The target is the mycothiol-dependent maleylpyruvate isomerase metal-binding domain-containing protein from Actinomycetes.

Target sequence: MGKAARRVRVDRGLLLAEVAQRSEEDLIAGYSVAGGPLGDFCESLRDLVAHVLMWDEINLAVLTEARLGRAHWSLRSAWETREAGQLLNKSGVAAGRDLPVDLLTDRYAAVQEALLAELRSYGEDGWRAPTGLGHPQATSVGSLAQYVMSVPNAAPYWHAAIHLGRLTAVEAAR

The starting design is a 64-residue minibinder: MTKIERLQAIFRRLPNGGGKTQELLDEAAAETDEEEQAEILEDAAEFASLVSTEFIEDVEAELK

Backbone model:
């Protein structure tokens, strides 16, 4: 439990701090010619905020539904595919582009606080408790949290950092 | 210099500021349990390597 909350705090806090230091014009500004960290669907820091927000809203819903003995829709095998993830990524970014930046940012901060509160609400026994959901990656609350917050090519929970660092590294290399 | 002090010096060079990485190093410096301190340092190293690839070799060298 402590590792998950520590990583989420630092990871989502980094992006929030970067947003706080920038004007709306800078947040909407496109990536450099050297390319973006998310391929062709995420084209700005505003897009990155929307992307991380959408997945953390899903992550929070997964954990809260598990408390009710329910398997969140994102755990269905039909939607655990690369194609579904790509569609969700595109739609999440597109939806964020229609929001005022301050509304998007406030949602990101609120969802981050709610997710941290959820992760910190488990004691050791609660973290190791079986979910009863029957999903092979959901034998315990802890294994479920780690599974839904897994990040390609990184240890779990480092979602904003993996994307943000690639943008910074590309610009530094120039 | 201690390992933590050398890591702090590396993280001060990060272009996006060291606030979050320094939080992790401060947490590690305050931790008295050696195993828990090592886990916090590993998290700090992983985080730093994700936010800037140019420091990966320096950070990995300090963790060995």
């Amino acid at each position: 439990m402590g590792k998950a909350a520590r990583r989420v705090r630092v990871d989502r806090g980094l992006l929030l701090a970067e947003v706080a230091q920038r004007s709306e014009e800078d947040l909407i500004a496109g990536y450099s010619v050297a390319g973006g960290p998310l391929g062709d669907f995420c084209e700005s820091l505003r897009d990155l905020v929307a992307h991380v927000l959408m997945w953390d809203e899903i992550n929070l819903a997964v954990l809260t539904e598990a408390r009710l003995g329910r398997a969140h829709w994102s755990l269905r095998s039909a939607w655990e595919t690369r194609e579904a993830g790509q569609l969700l990524n595109k739609s999440g970014v597109a939806a964020g582009r229609d929001l005022p930046v301050d509304l998007l940012t406030d949602r990101y901060a609120a969802v981050q606080e709610a997710l941290l509160a959820e992760l910190r609400s488990y004691g050791e026994d609660g973290w190791r408790a079986p979910t009863g959901l029957g999903h092979p990656q959901a034998t315990s609350v802890g294994s479920l949290a780690q599974y839904v917050m897994s990040v390609p090519n990184a240890a779990p929970y480092w979602h904003a950092a993996i994307h943000l660092g690639r943008l910074t590294a590309v610009e530094a290399a120039r | 210099m201690t390992k933590i002090e050398r890591l702090q010096a590396i993280f001060r060079r990060l272009p996006n500021g060291g606030g979050k990485t320094q939080e992790l190093l401060d947490e590690a410096a305050a931790e008295t349990d050696e195993e828990e301190q090592a886990e916090i340092l590993e998290d700090a190293a992983e985080f730093a390597s994700l936010v800037s690839t140019e420091f990966i070799e320096d950070v990995e060298a300090e963790l060995k």

The site joins two stretches of the target. A helix presents the basic R6, R7 and R9 beside V10, G13 and L14, while W158, A161 and I162 extend the nonpolar surface. Both binder helices lie against it. All structures and binding changes here are a computational model's predictions, not measurements.

## Trial 1: E39L and F47P

With E39L and F47P, the binder ranks far lower than the start. Binder E39 only grazes target R6, but F47 sits against V10, L14, W158 and A161. The variant has no reliable placement. Proline removes that ring and probably disrupts helix 2, though the replacements are not separated.

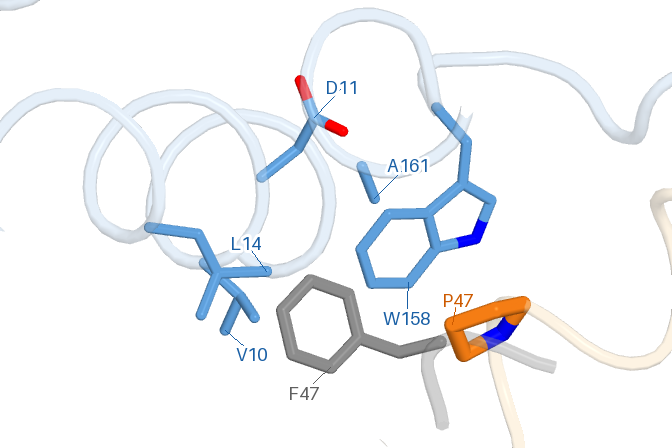
F47P near target V10, L14, W158 and A161, with the old side chain gray, the new one orange and target residues blue. Only one of the repeated predictions is pictured each time, with dashes for its possible hydrogen bonds; a bond that most other predictions lack is treated as absent in the text.

## Trial 2: L24Q and L50Y

L24Q with L50Y is predicted to bind much more weakly. Binder L24 rests on target R6 and V10, and L50 on W158, A161 and I162. The model finds no convincing pose for the variant. Glutamine may be too polar for the first patch, or tyrosine too bulky for the second.

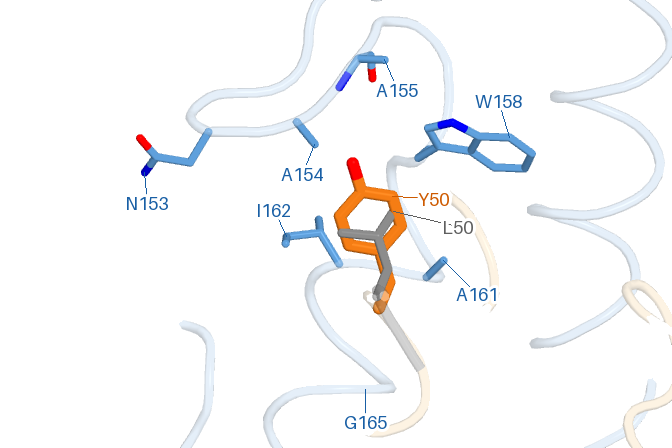
L50Y, laid onto the earlier pose, near target W158, A161 and I162.

## Trial 3: E54N

E54N ranks higher and becomes the running best. The glutamate on helix 2 has no lasting target contact, whereas asparagine hydrogen-bonds to the backbone of target G165 and lies against G165 and R166. The binder shifts, its R13 and P15 reaching target R22 and E18. A neutral side chain may settle more easily against this loop.

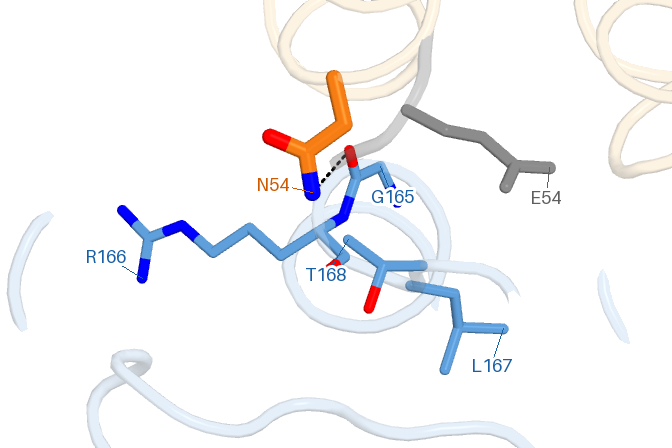
E54N near target G165 and R166, with the old binder laid onto the new pose.

## Trial 4: N54M

N54M leaves predicted binding about the same, so asparagine stays. Methionine gives up the hydrogen bond to target G165 and meets A169 instead, while binder P15 leaves target E18. That hydrogen bond appears replaceable by nonpolar packing.

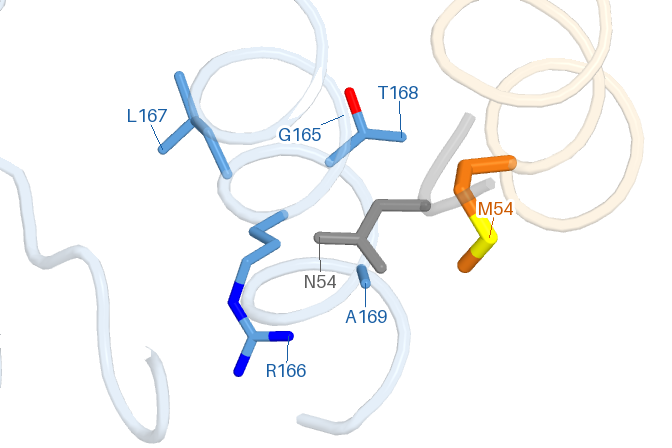
N54M near target G165, R166 and A169.

## Trial 5: L24A

L24A is predicted to destabilize the complex severely. Leucine on helix 1 covers target V10 and touches R6; with alanine, no dependable pose emerges. A methyl group is probably too short to fill that space. Trouble here could also account for trial 2, leaving the effect of L50Y unknown.

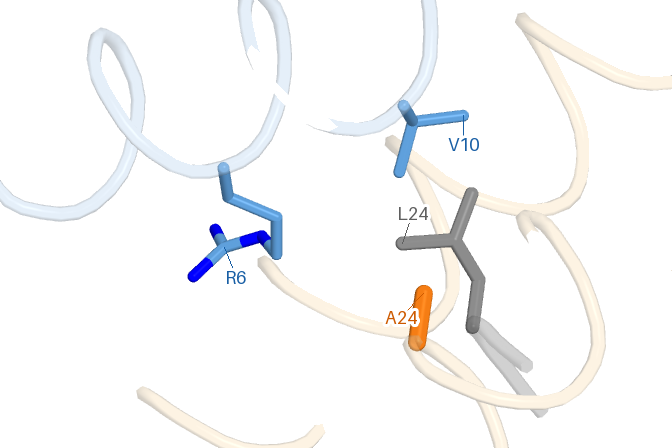
L24A near target R6 and V10.

## Trial 6: E46Y

E46Y ranks lower than the running best. Binder E46 forms a salt bridge with target R7 and a hydrogen bond with W158. Tyrosine lies against W158 and A155, hydrogen-bonding to the A155 backbone, but cannot pair with the arginine's charge. The pose moves, and binder R13, P15 and V51 lose contacts. The new packing apparently fails to cover these losses.

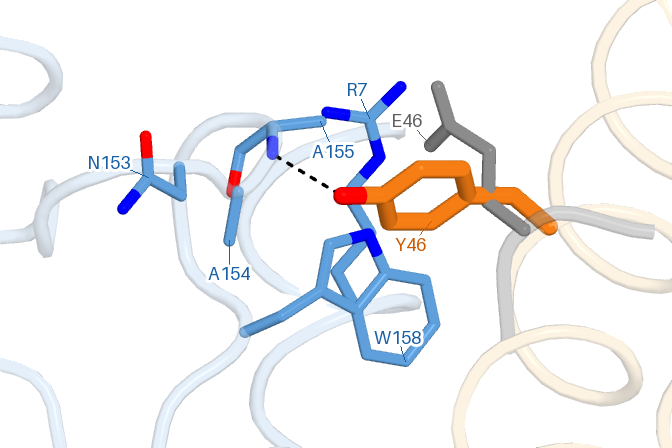
E46Y near target R7, A155 and W158.

## Trial 7: K20R

With K20R, predicted binding is much weaker. Arginine on helix 1 keeps lysine's charge and touches the same target residues, G13 and L14, so local contacts explain little. The binder does shift, detaching its R13 and P15 from target R22 and E18. Perhaps the broad guanidinium group fits poorly this close to the target helix.

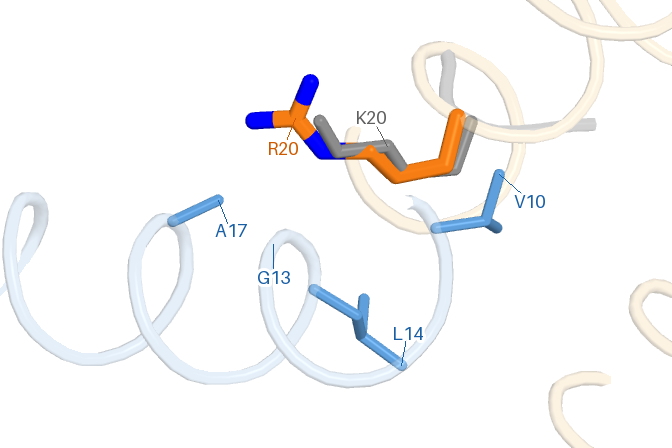
K20R near target G13 and L14.

## Trial 8: D43I

D43I ranks far lower. Binder D43, on helix 2, forms salt bridges with target R6 and R7 and also touches W158. The isoleucine variant cannot be placed with confidence, plausibly because it puts hydrocarbon where the arginines need a negative partner.

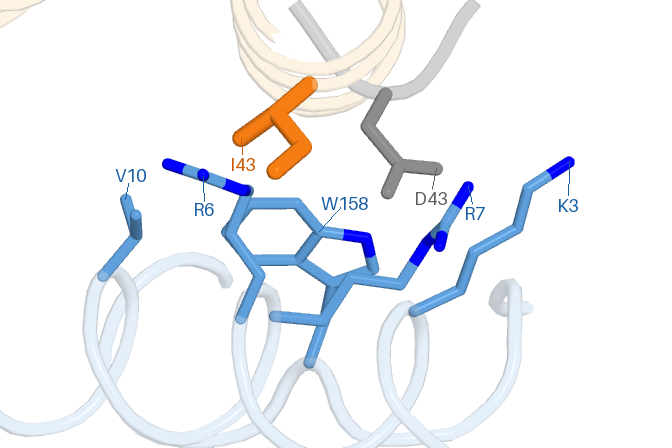
D43I near target R6, R7 and W158.

## Trial 9: K20F and E46D

Together, K20F and E46D are predicted to weaken binding. Phenylalanine adds target V10 and A17 to lysine's contacts. The shorter aspartate still touches target W158 but loses the hydrogen bond to it and the salt bridge to R7. Binder R13, P15 and V51 lose contacts as the pose shifts. Glutamate's reach may matter, but either replacement could be responsible.

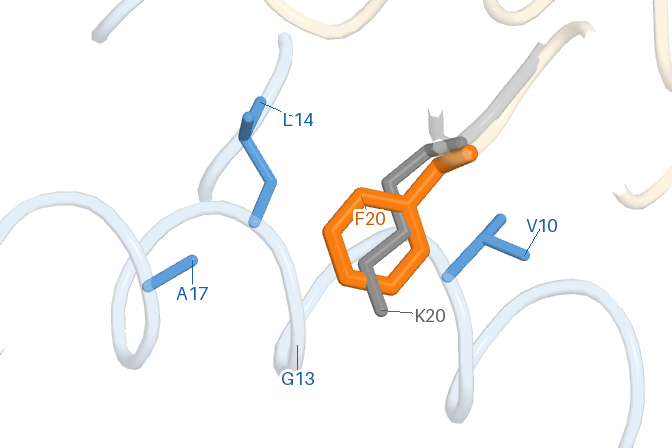
K20F near target V10, G13, L14 and A17.

## Trial 10: F47Y and F55R

The pair F47Y and F55R ranks far below the running best. Tyrosine keeps phenylalanine's partners, while arginine loses F55's glancing contact with target G165. Binder R13 also lets go of target R22, and D43 of W158. A hydroxyl in the nonpolar patch could be costly, as could losing F55's support within the binder; the trial cannot distinguish them.

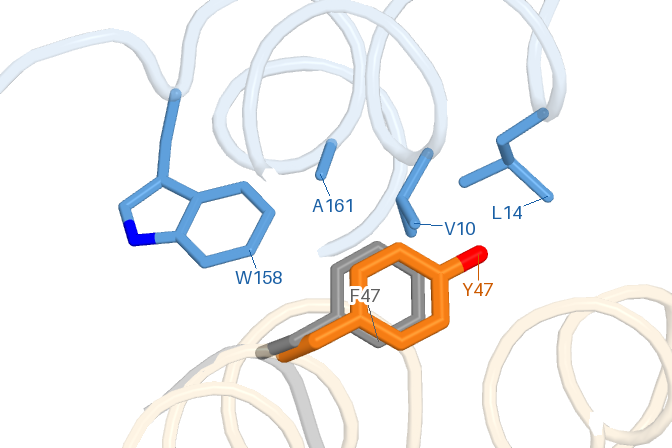
F47Y near target V10, L14, W158 and A161.

## Trial 11: E34P

E34P is predicted to stabilize the complex and is carried forward. Neither residue holds a contact with the target, so the interface offers no explanation. Position 34 lies near the start of binder helix 2, where proline is often comfortable and might steady the fold.

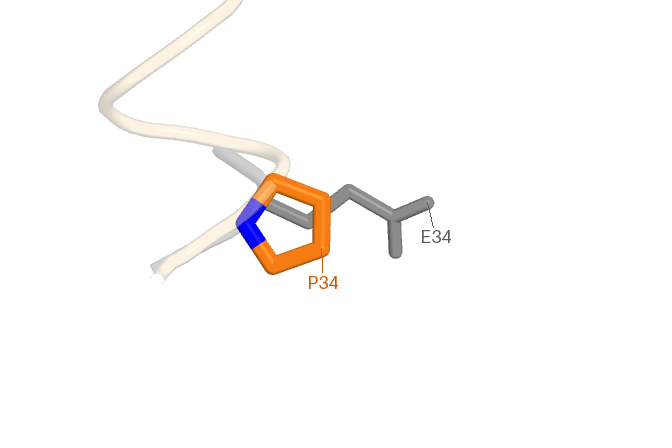
E34P, with no target residue close enough to draw.

## Trial 12: R13Q and E27D

R13Q with E27D ranks about level, and neither is kept. Glutamine trades the binder arginine's contacts with target R22 and L167 for E18. Aspartate preserves the salt bridge to target R9, suggesting that either acid can serve. In the shifted pose, binder K20 and N54 gain contacts while L14 and P15 lose them, changes that may cancel.

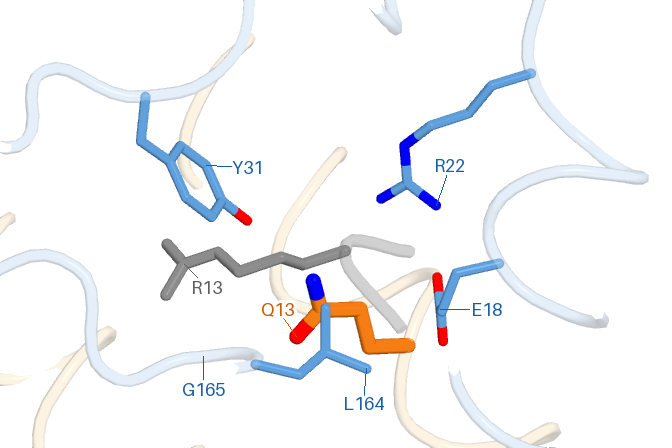
R13Q near target E18 and R22, with the old binder laid onto the new pose.

## Trial 13: K20Y and V51E

K20Y and V51E give a binder predicted to bind far more weakly. No trustworthy pose remains. Tyrosine may crowd target G13 and L14, while glutamate brings a charge to where valine brushes target L14, A161 and G165. Either could upset the fit.

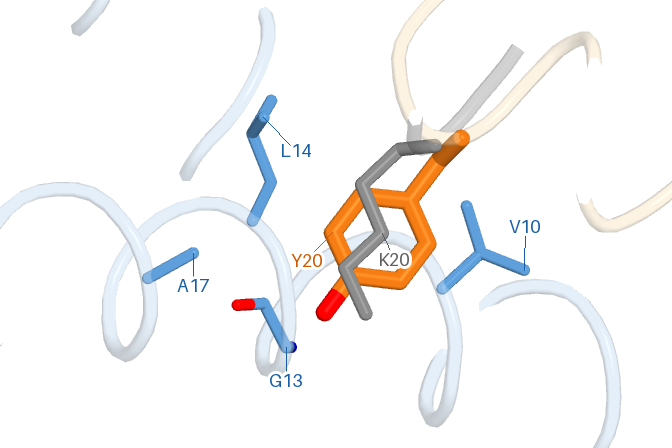
K20Y near target G13 and L14.

## Trial 14: Q37R and S49D

Combining Q37R and S49D ranks higher, making this the running best. Neither helix 2 position contacts the target steadily, before or after. The binder nevertheless moves: its R13 exchanges target R22 for E18, N54 hydrogen-bonds to the A161 backbone, and D58 settles on G165. Binder L14 leaves target E18 and L164. The effect seems indirect and cannot be assigned to either replacement.

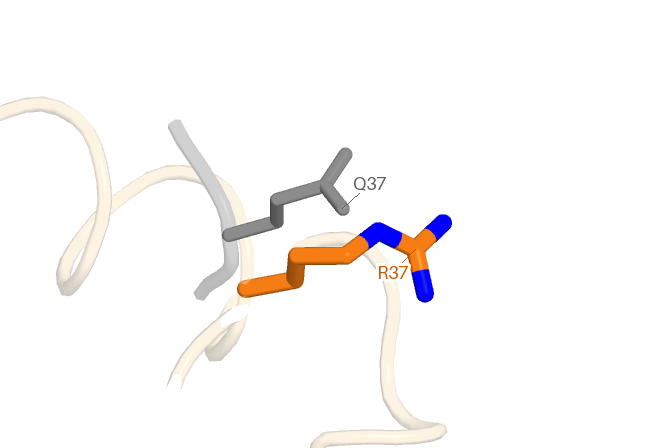
Q37R, with no target residue close enough to draw.

## Trial 15: K20L and D58N

K20L plus D58N is predicted to destabilize the complex greatly. Leucine keeps target L14 but loses G13. Binder D58 lies on target G165 and hydrogen-bonds to the R166 backbone; asparagine bonds to the backbones of G165 and L167 instead. Binder L14 and N16 take over from R13 at target E18. These new contacts apparently do not compensate.

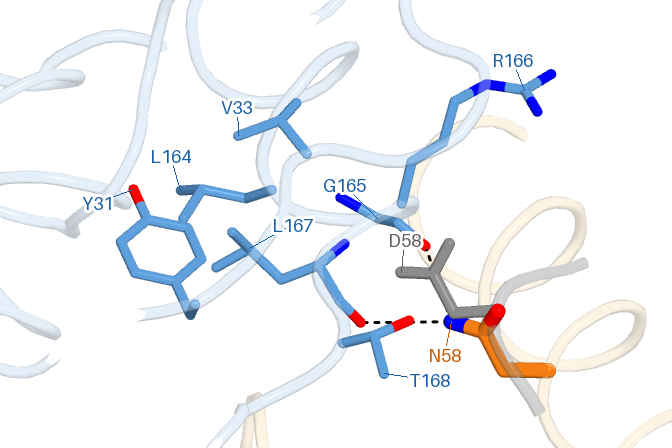
D58N near target G165, R166 and L167.

## Trial 16: K20L

Alone, K20L ranks lower, though less so than the pair. Leucine again touches only target L14. The binder shifts, gaining contacts through L14, N16 and E46 but losing others through R13, N54 and D58. Lysine's long, slender chain may span target G13 and L14 better than branched or broad alternatives.

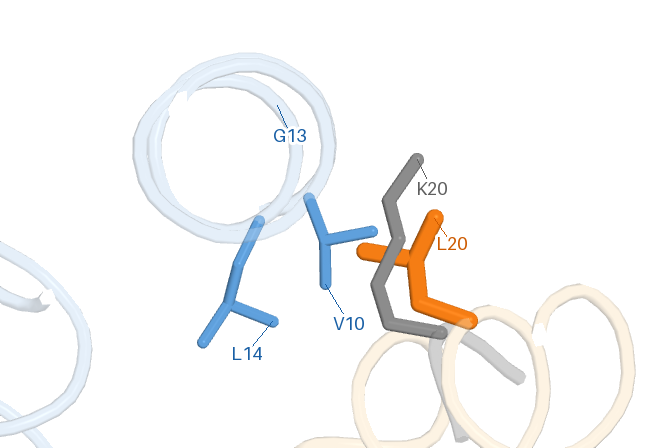
K20L near target V10, G13 and L14.

## Trial 17: D58N

By itself, D58N is also predicted to bind more weakly. Here asparagine has no persistent target contact, and binder R13 swings from target E18 back to R22. Aspartate's charge may suit the loop around target R166, since asparagine falls short with or without backbone hydrogen bonds. Both replacements thus appear to contribute in trial 15.

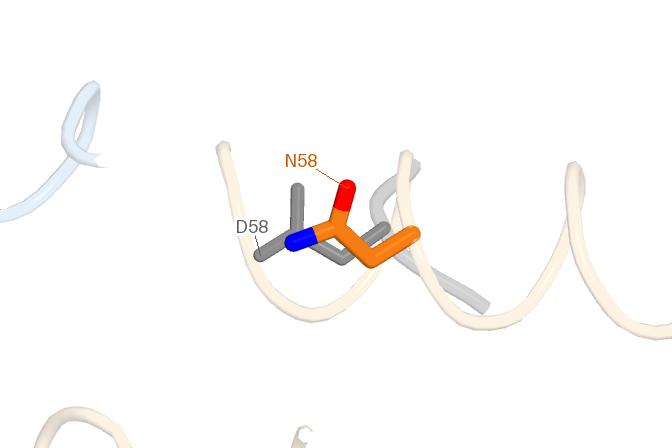
D58N, with the old binder laid onto the new pose and no target residue close enough to draw.

## The overall best

The design from trial 14 is the overall best, carrying E34P, Q37R, S49D and E54N. It ranks far higher than the start, with a confidently predicted interface.

Final sequence: MTKIERLQAIFRRLPNGGGKTQELLDEAAAETDPEERAEILEDAAEFADLVSTNFIEDVEAELK

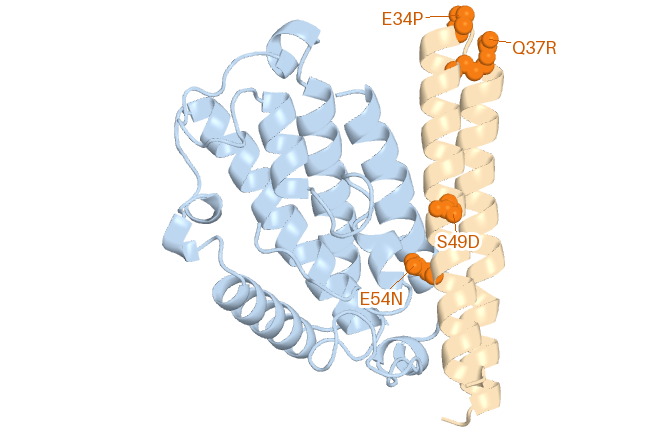
The final complex, with the target pale blue, the binder pale orange and side chains that differ from the start as orange spheres.

## What this target wants

The predictions favor acids facing the target's arginines: binder E23 and E27 at R9, E36 at R6, D43 at R6 and R7, and E46 at R7. D43 and E46 have the clearest support. Beside them, binder L24, F47 and L50 cover the nonpolar surface from target V10 and L14 to W158, A161 and I162. L24 appears to need its bulk, while F47 and L50 are tested only in paired replacements.

Along target G13 and L14, lysine at binder position 20 is preferred to arginine or leucine. At the G165 loop, the predictions favor neutral asparagine or methionine at binder position 54 and aspartate at 58. Away from the interface, they favor P34 and the R37 and D49 pair.

They argue against removing the key acids, shrinking L24 and, less certainly, putting polar groups or a mid-helix proline into the nonpolar patch.